Shaping a minibinder against Bacteroidales OmpA

The target is the major outer membrane protein OmpA from Bacteroidales, or possibly one domain of it.

Target sequence: MVVEQPKPAPVVEQPQPKKEVVVEPMKQNIFFAINSAKIQDDQQSKIASLVDYMEKHPAAKVSVTGYADVDTGNPRINSKLSEKRANNVAEALKAKGIAADRIKVDYKGDTVQPYNTPKENRVSICIAE

Starting minibinder: NQEDQPFTEEAIRNMQEMMRILQRTIQQQAQRGDDPEEFRENQQDLQELQRMFRRRMLRRMAQ

In silico complex, binder last:
């Protein structure tokens, strides 16, 4: 008669997940042509990068802030233009599956110039974190 | 106020391009006949840009 004694299994503690790594925010500048809110083809990879970041970090939210350069247009045109630029980026993100409650939209018209050149200020600035 | 900003050669070129693009947009809207509110707004915007451009050019010349 063989008594089978269970060998104590070595409890190999599963590797603990590494302590939460600080995730760097992702910033993308979506640039626009004069008097346009169309997301040009050469800017689409930036949208894809934001989507990838948001999918890899389910708790992340993205802020999208639209701008217009102060050197062209007028305050009324530039307010509307900056709003369209922000909304078009938000719509592109939603179209790629990002939930609307993860997207915060704002726009500044030409009242804030984040960069030093008019070309750079034709922008939607996106910060995901 | 945008009119208080320097009216550089770059700003002049950019504003001229914006007016040209807007003029083309208005012409296309007139041919289609769609969206009459946006058409009126674009016409108002073009008129304001033209007035602003003229004022800024006069101010620059009076330096």

Every structure and every verdict on binding here comes from computed prediction, not from measurement.

Step 1 makes four mutations in the binder: asparagine 14 to glutamine, methionine 15 to isoleucine, glutamate 17 to leucine and aspartate 45 to tyrosine. With these in place, the binder is predicted to underperform the running best, which is the starting design. Beforehand, on the binder's first helix, Asn14 and Glu17 rest on target Ile34, Asn14 also meets target Thr72, and Met15 only grazes the target. On the second helix, Asp45 forms a salt bridge with target Arg76. The mutant cannot be placed reliably on the target. Losing that charge pair may matter, but the four effects cannot be separated, and none of the mutations is kept.

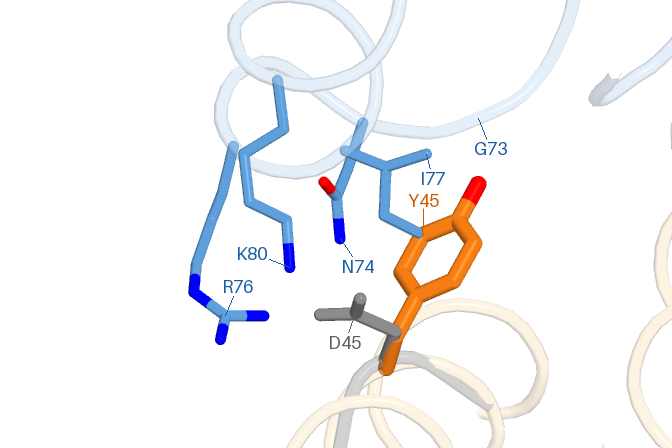
Aspartate 45 to tyrosine, overlaid on the earlier pose, with the old side chain in gray, the new one in orange, and target residues including Arg76, Ile77 and Lys80 in blue. Throughout, dashed lines are the polar contacts of just the one model drawn; the discussion ignores those that don't recur across predictions.

Step 2 changes asparagine 14 to lysine. If this mutation goes ahead, the running best is expected to remain the better binder. The binder's Asn14 lies against target Ile34 and Thr72, both in loops, whereas the lysine version has no dependable docking arrangement. A long, positively charged side chain may be a poor neighbor for the nonpolar isoleucine. Asparagine stays.

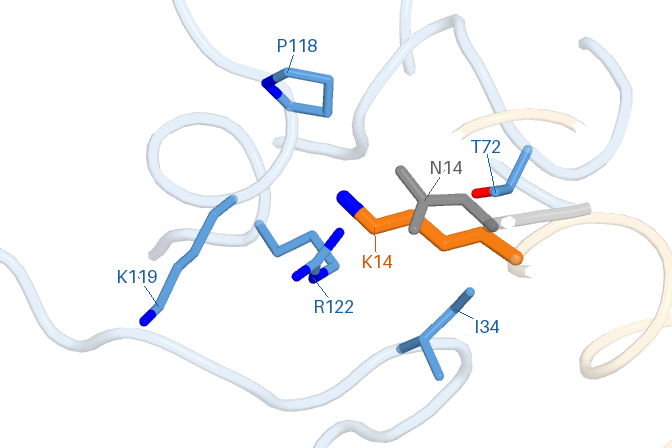
Asparagine 14 to lysine, with target Ile34, Thr72, Lys119 and Arg122.

Step 3 changes aspartate 45 to methionine. The predicted outcome is a less stable complex. The binder's Asp45 faces a target helix, pairing with Arg76 and leaning on Ile77. Methionine could in principle serve the nonpolar contact, but it cannot form a salt bridge, and the mutant's position on the target is uncertain. This suggests that the charge matters, and the mutation is dropped.

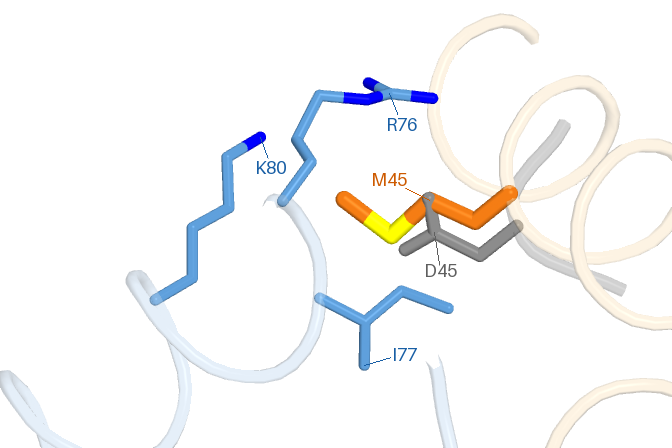
Aspartate 45 to methionine, with target Arg76, Ile77 and Lys80.

Step 4 changes methionine 18 to threonine. This mutant is expected to bind less avidly than the running best. From the binder's first helix, Met18 spans two target loops, touching Ile34 and Asn35 in one and Thr72 and Gly73 in the other. No trustworthy complex emerges with threonine, which is short, branches near the backbone and probably cannot cover that distance. The starting design stands.

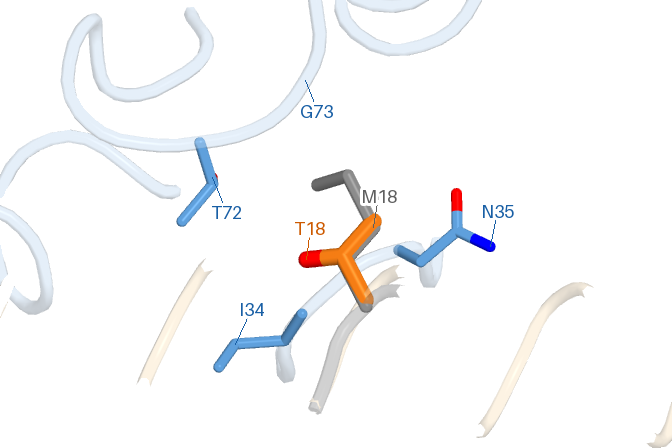
Methionine 18 to threonine, overlaid on the earlier pose, with target Ile34, Asn35, Thr72 and Gly73.

Step 5 changes arginine 56 to lysine. Engineered into the running best, this mutation loosens predicted binding. Arg56, on the binder's second helix, only brushes target Asp71, and lysine keeps its positive charge, yet the mutant's placement becomes unclear. The contacts do not explain this result. Arginine is retained.

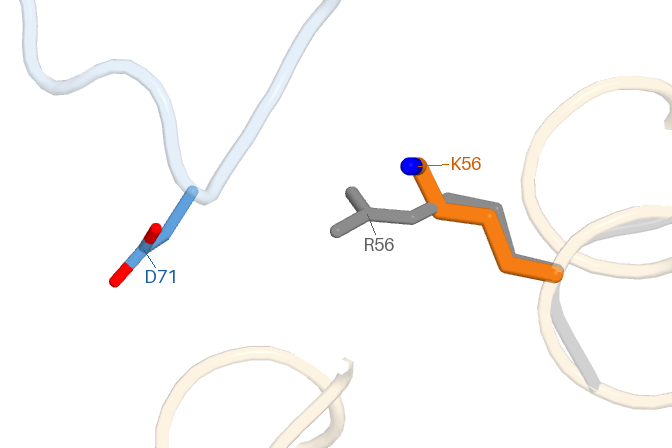
Arginine 56 to lysine, overlaid on the earlier pose, with target Asp71.

Step 6 changes alanine 11 to valine. For binding to the target, this is computed to be harmful. The methyl group of Ala11, on the binder's first helix, sits against target Asp71, while the valine mutant yields no reliable contacts to inspect. Valine may be too bulky for the spot, and it also favors helices less than alanine does. It is not carried forward.

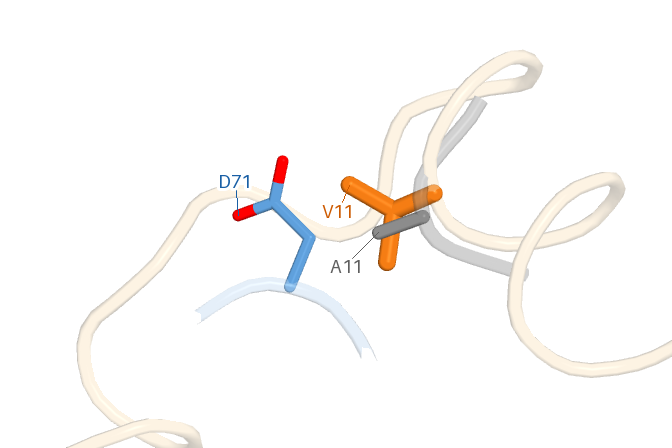
Alanine 11 to valine, with target Asp71.

Step 7 changes aspartate 45 to valine. With valine in place, the binder is predicted to fall short of the running best. Like methionine, valine offers a nonpolar surface to target Ile77 but no charge to pair with target Arg76, and again no convincing complex results. That two differently shaped neutral residues both do worse points toward a need for the carboxylate. The starting design remains the running best.

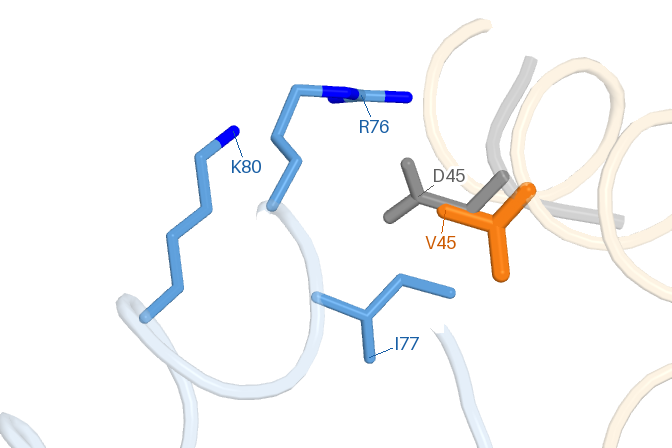
Aspartate 45 to valine, with target Arg76, Ile77 and Lys80.

Step 8 changes glutamine 2 to arginine. If this mutation goes ahead, the running best is predicted to be far outperformed. Gln2, in the loop at the binder's N terminus, touches target Val70 and hydrogen bonds to target Asp110. Arg2 turns that hydrogen bond into a salt bridge, hydrogen bonds to the target backbone at Val70 and Gly73, and lies along target Asn74 and Pro75. Arginine combines reach, positive charge and several hydrogen bond donors, which probably lets it fasten the binder's end to this patch. The mutant becomes the running best.

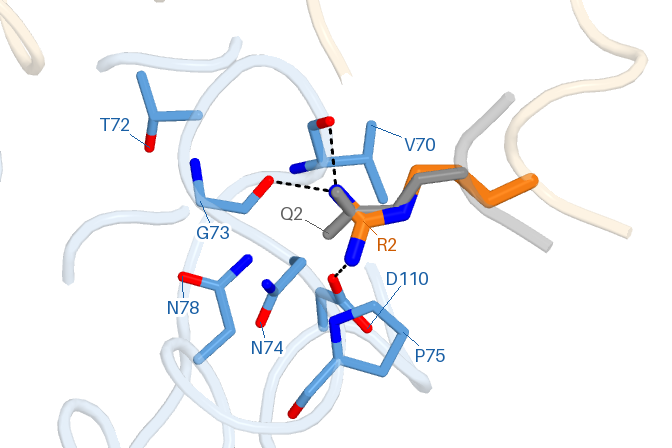
Glutamine 2 to arginine, with target Val70, Gly73, Asn74, Pro75 and Asp110.

Step 9 combines alanine 11 to glutamine, methionine 15 to tyrosine, aspartate 45 to glutamate and methionine 52 to aspartate. The computed outcome is a greatly destabilized complex. In the running best, Ala11 meets target Asp71, Met15 rests on target Thr72, Asp45 now pairs with both target Arg76 and Lys80, and Met52 skims target Gly73 and Asn74. The mutant has no well-defined place on the target. Glutamate preserves the charge at position 45, so its extra length or the added bulk at 11 and 15 could be responsible, but no single mutation can be blamed. All four are discarded.

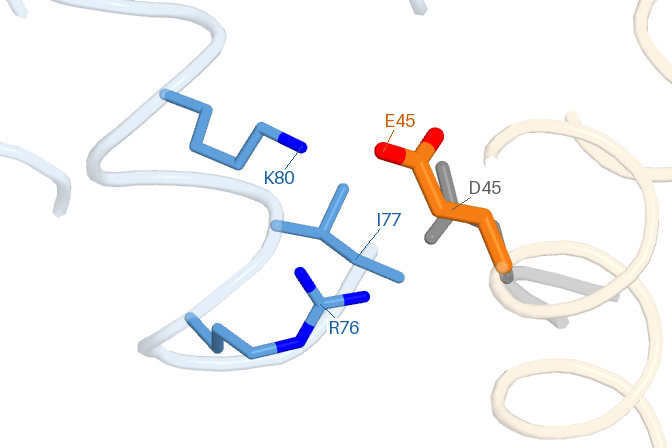
Aspartate 45 to glutamate, with target Arg76, Ile77 and Lys80.

Step 10 changes isoleucine 21 to serine. This mutant is predicted to bind more avidly than the running best. Ile21, on the binder's first helix, leans on target Ile34, whereas Ser21 touches target Asn35 and hydrogen bonds to it. A small hydroxyl group plausibly suits that polar amide. Elsewhere, the binder's Glu10 loses its contact with target Pro118 and no longer sits close to the like charge of target Asp71, a separation that may also help. Ser21 joins Arg2 in the running best.

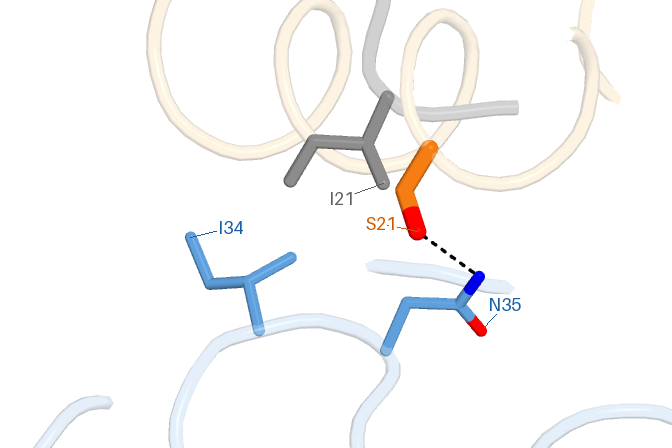
Isoleucine 21 to serine, with target Ile34 and Asn35.

Step 11 combines arginine 2 to tyrosine, methionine 18 to asparagine and aspartate 45 to tryptophan. Built into the running best, these mutations sharply loosen predicted binding. They remove the charges that pair with target Asp110, Arg76 and Lys80, and shorten the side chain that spans the two target loops. No credible bound arrangement remains. Several anchors are probably lost together, though their shares are unknown, and the set is rejected.

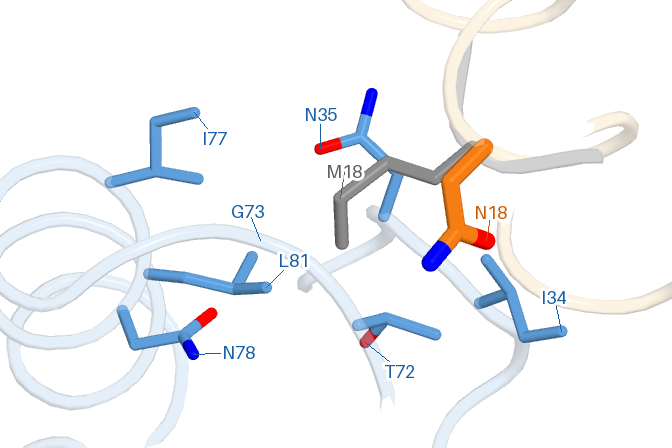
Methionine 18 to asparagine, overlaid on the earlier pose, with target Ile34, Asn35, Thr72 and Gly73.

Step 12 changes methionine 18 to isoleucine. For modelled binding, this is harmful. The binder's Ile18 keeps the contacts with target Ile34, Asn35 and Thr72 but misses Gly73. The binder's second helix gains contacts with target Asn74 and Asp71, but Asp45 loses its salt bridge to target Lys80, and Glu17 and Ser21 lose their packing against the target. A branched side chain seems to seat the binder differently, so being hydrophobic is apparently not enough here. The running best is unchanged.

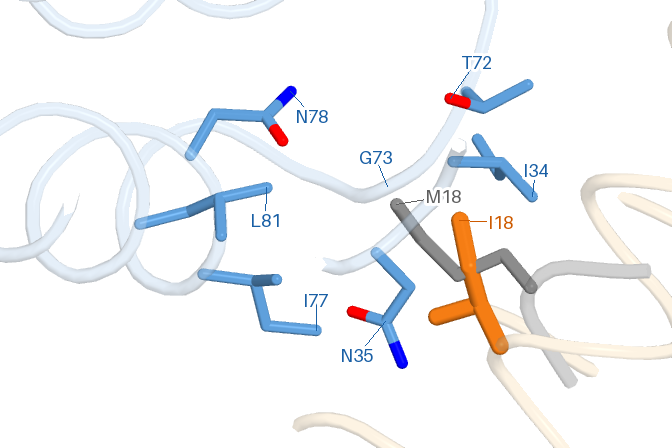
Methionine 18 to isoleucine, with target Ile34, Asn35, Thr72 and Gly73.

Step 13 changes asparagine 14 to leucine. With leucine in place, the binder is predicted to underperform the running best by a wide margin. Its Leu14 still touches target Ile34 and adds target Pro118, while its Met15 comes away from target Thr72. These modest shifts do not account for so large a drop. Taken with the lysine result, they hint that a compact, neutral, polar residue suits this position. Asn14 is kept.

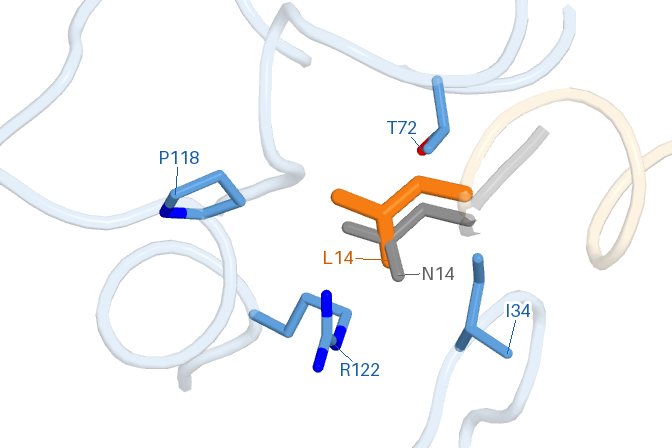
Asparagine 14 to leucine, with target Ile34, Thr72, Pro118 and Arg122.

Step 14 combines methionine 18 to glutamine, aspartate 35 to asparagine and asparagine 42 to threonine, all in the binder. If these go ahead, the running best is expected to be outperformed. Gln18 keeps methionine's packing against target Ile34, Asn35 and Thr72, and adds hydrogen bonds to target Asn35 and the backbone of target Gly73. The binder's Leu22 also comes to rest on target Asn35, although its Met15 leaves target Thr72 and its Glu10 again approaches target Asp71.

Binder positions 35, in a loop, and 42, on the second helix, make no lasting contact before or after. Glutamine, with methionine's reach and a polar tip, is therefore a plausible source of the gain, but it is not tested alone. All three mutations are carried forward.

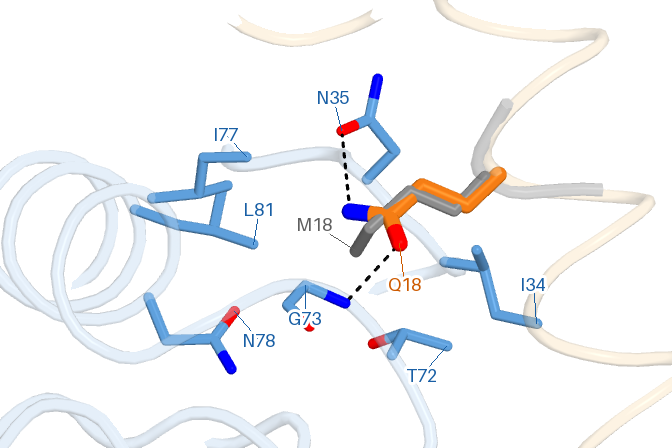
Methionine 18 to glutamine, with target Ile34, Asn35, Thr72 and Gly73.

Step 15 changes glutamine 18 to tyrosine. The predicted outcome is a much less stable complex. The binder's Tyr18 touches the same target loops, still hydrogen bonds to target Asn35 and even reaches target Ile77. However, the hydrogen bond to the backbone of target Gly73 disappears, and the binder's Leu22 parts from target Asn35. The rigid ring may be too large for this space, a reminder that touching more of the target need not mean fitting it better. Gln18 stays.

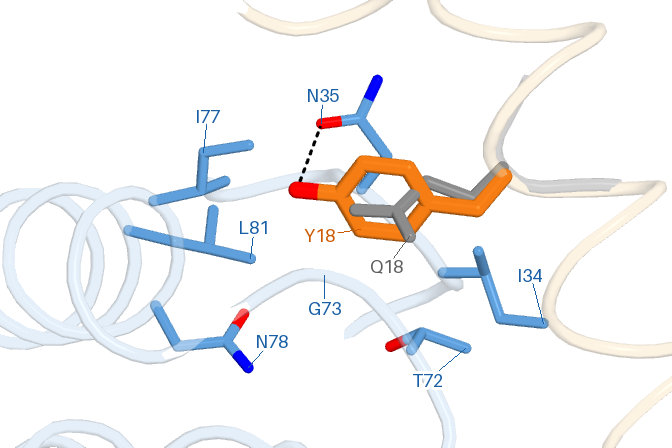
Glutamine 18 to tyrosine, with target Ile34, Asn35, Thr72, Gly73 and Ile77.

Step 16 combines glutamate 10 to arginine, isoleucine 26 to valine, glutamine 28 to glutamate and methionine 52 to serine. This mutant is expected to bind more avidly than the running best. Glu10, on the binder's first helix, holds a negative charge near target Asp71. Arg10 instead forms a salt bridge with that aspartate and lies against target Pro118. Binder positions 26 and 28 have no persistent contact in either form, and position 52 gives up only a faint touch on target Gly73. Turning repulsion into attraction is an appealing explanation, though the other mutations may contribute. All four enter the running best.

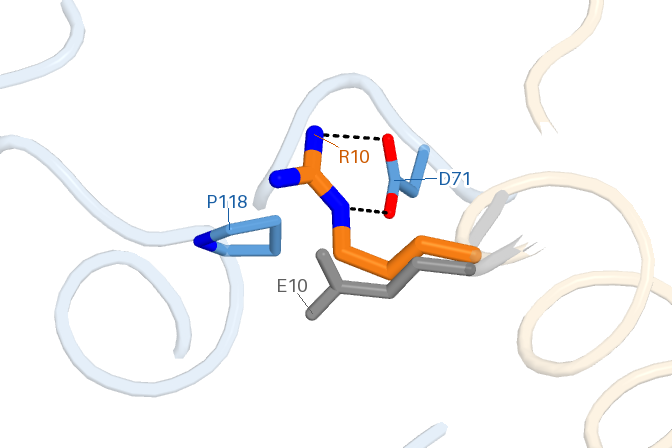
Glutamate 10 to arginine, with target Asp71 and Pro118.

Step 17 changes glutamine 18 to serine. Introduced into the running best, this mutation weakens computed binding. The binder's Ser18 touches only target Thr72, giving up glutamine's packing against target Ile34 and Asn35 and its hydrogen bonds to Asn35 and Gly73. The binder's Met15 regains target Thr72, but its Ser21 loses packing against target Asn35. Serine is polar but probably too short to link the loops, and it is not adopted.

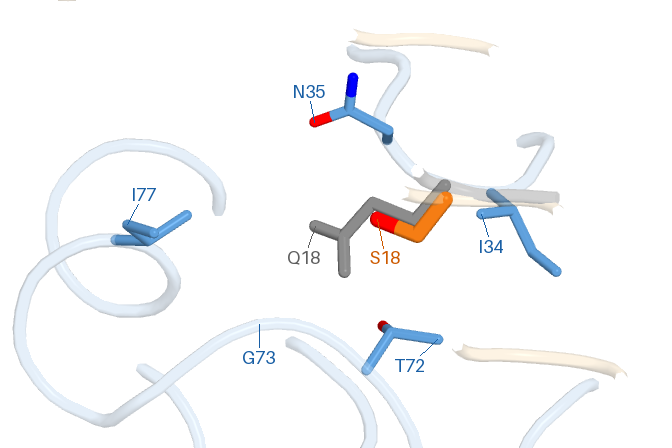
Glutamine 18 to serine, with target Ile34, Asn35, Thr72 and Gly73.

Step 18 changes methionine 15 to glutamine. For predicted binding, this makes about no difference. The binder's Met15 only grazes target Asp71 and Thr72, whereas Gln15 settles on Thr72 and hydrogen bonds to the backbone of target Gly73. The binder's Gln18 also gains a hydrogen bond to target Thr72, and its Leu49 meets target Asn74. The new hydrogen bonds may merely repay the cost of taking polar groups out of water. The running best keeps Met15.

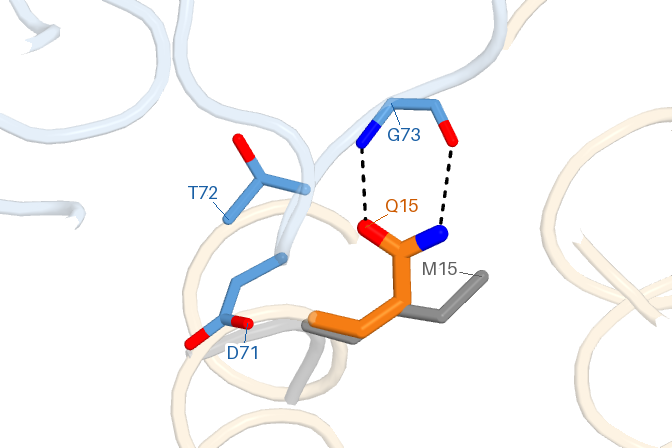
Methionine 15 to glutamine, with target Asp71, Thr72 and Gly73.

The best design overall is the one from step 16, which also carries the mutations of steps 8, 10 and 14. It is predicted to bind far better than the starting design, and its interface is modelled with confidence.

Final minibinder: NREDQPFTERAIRNMQEQMRSLQRTVQEQAQRGDNPEEFRETQQDLQELQRSFRRRMLRRMAQ

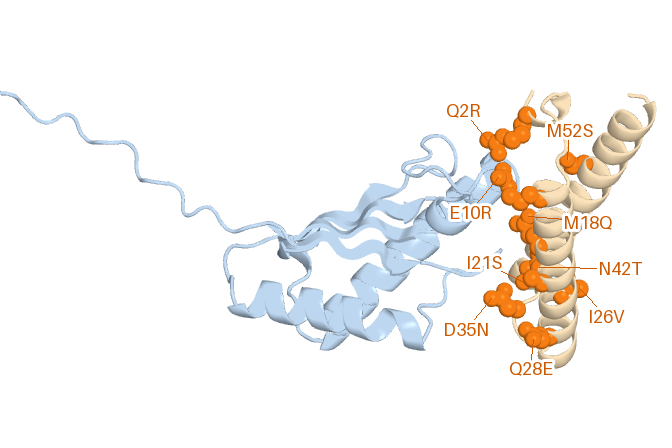
The whole final complex, with the target in pale blue, the binder in pale orange and the side chains that differ from the start as orange spheres.

The predictions favor a binder that answers the target's charges. They prefer arginine at binder position 2 for target Asp110, and aspartate at 45 for target Arg76 and Lys80. Arginine at 10 complements target Asp71, though its support comes from a group of mutations. Beside Asp45, the binder's Glu48 bonds to target Asn74 and Arg76, and its Leu49 covers target Gly73 and Ile77, but neither is tested by mutation.

Between the target loops bearing Asn35 and Gly73, the predictions favor a long, flexible side chain at binder position 18, with glutamine in the best design and methionine also serving. Around it they prefer compact residues: alanine at 11, asparagine at 14, and serine at 21 to hydrogen bond with target Asn35. Position 15 accepts either methionine or glutamine. They disfavor nonpolar replacements at 45, short, beta-branched or aromatic side chains at 18, lysine or leucine at 14, valine at 11 and, for no evident reason, lysine at 56. A negative charge next to target Asp71 is probably also best avoided.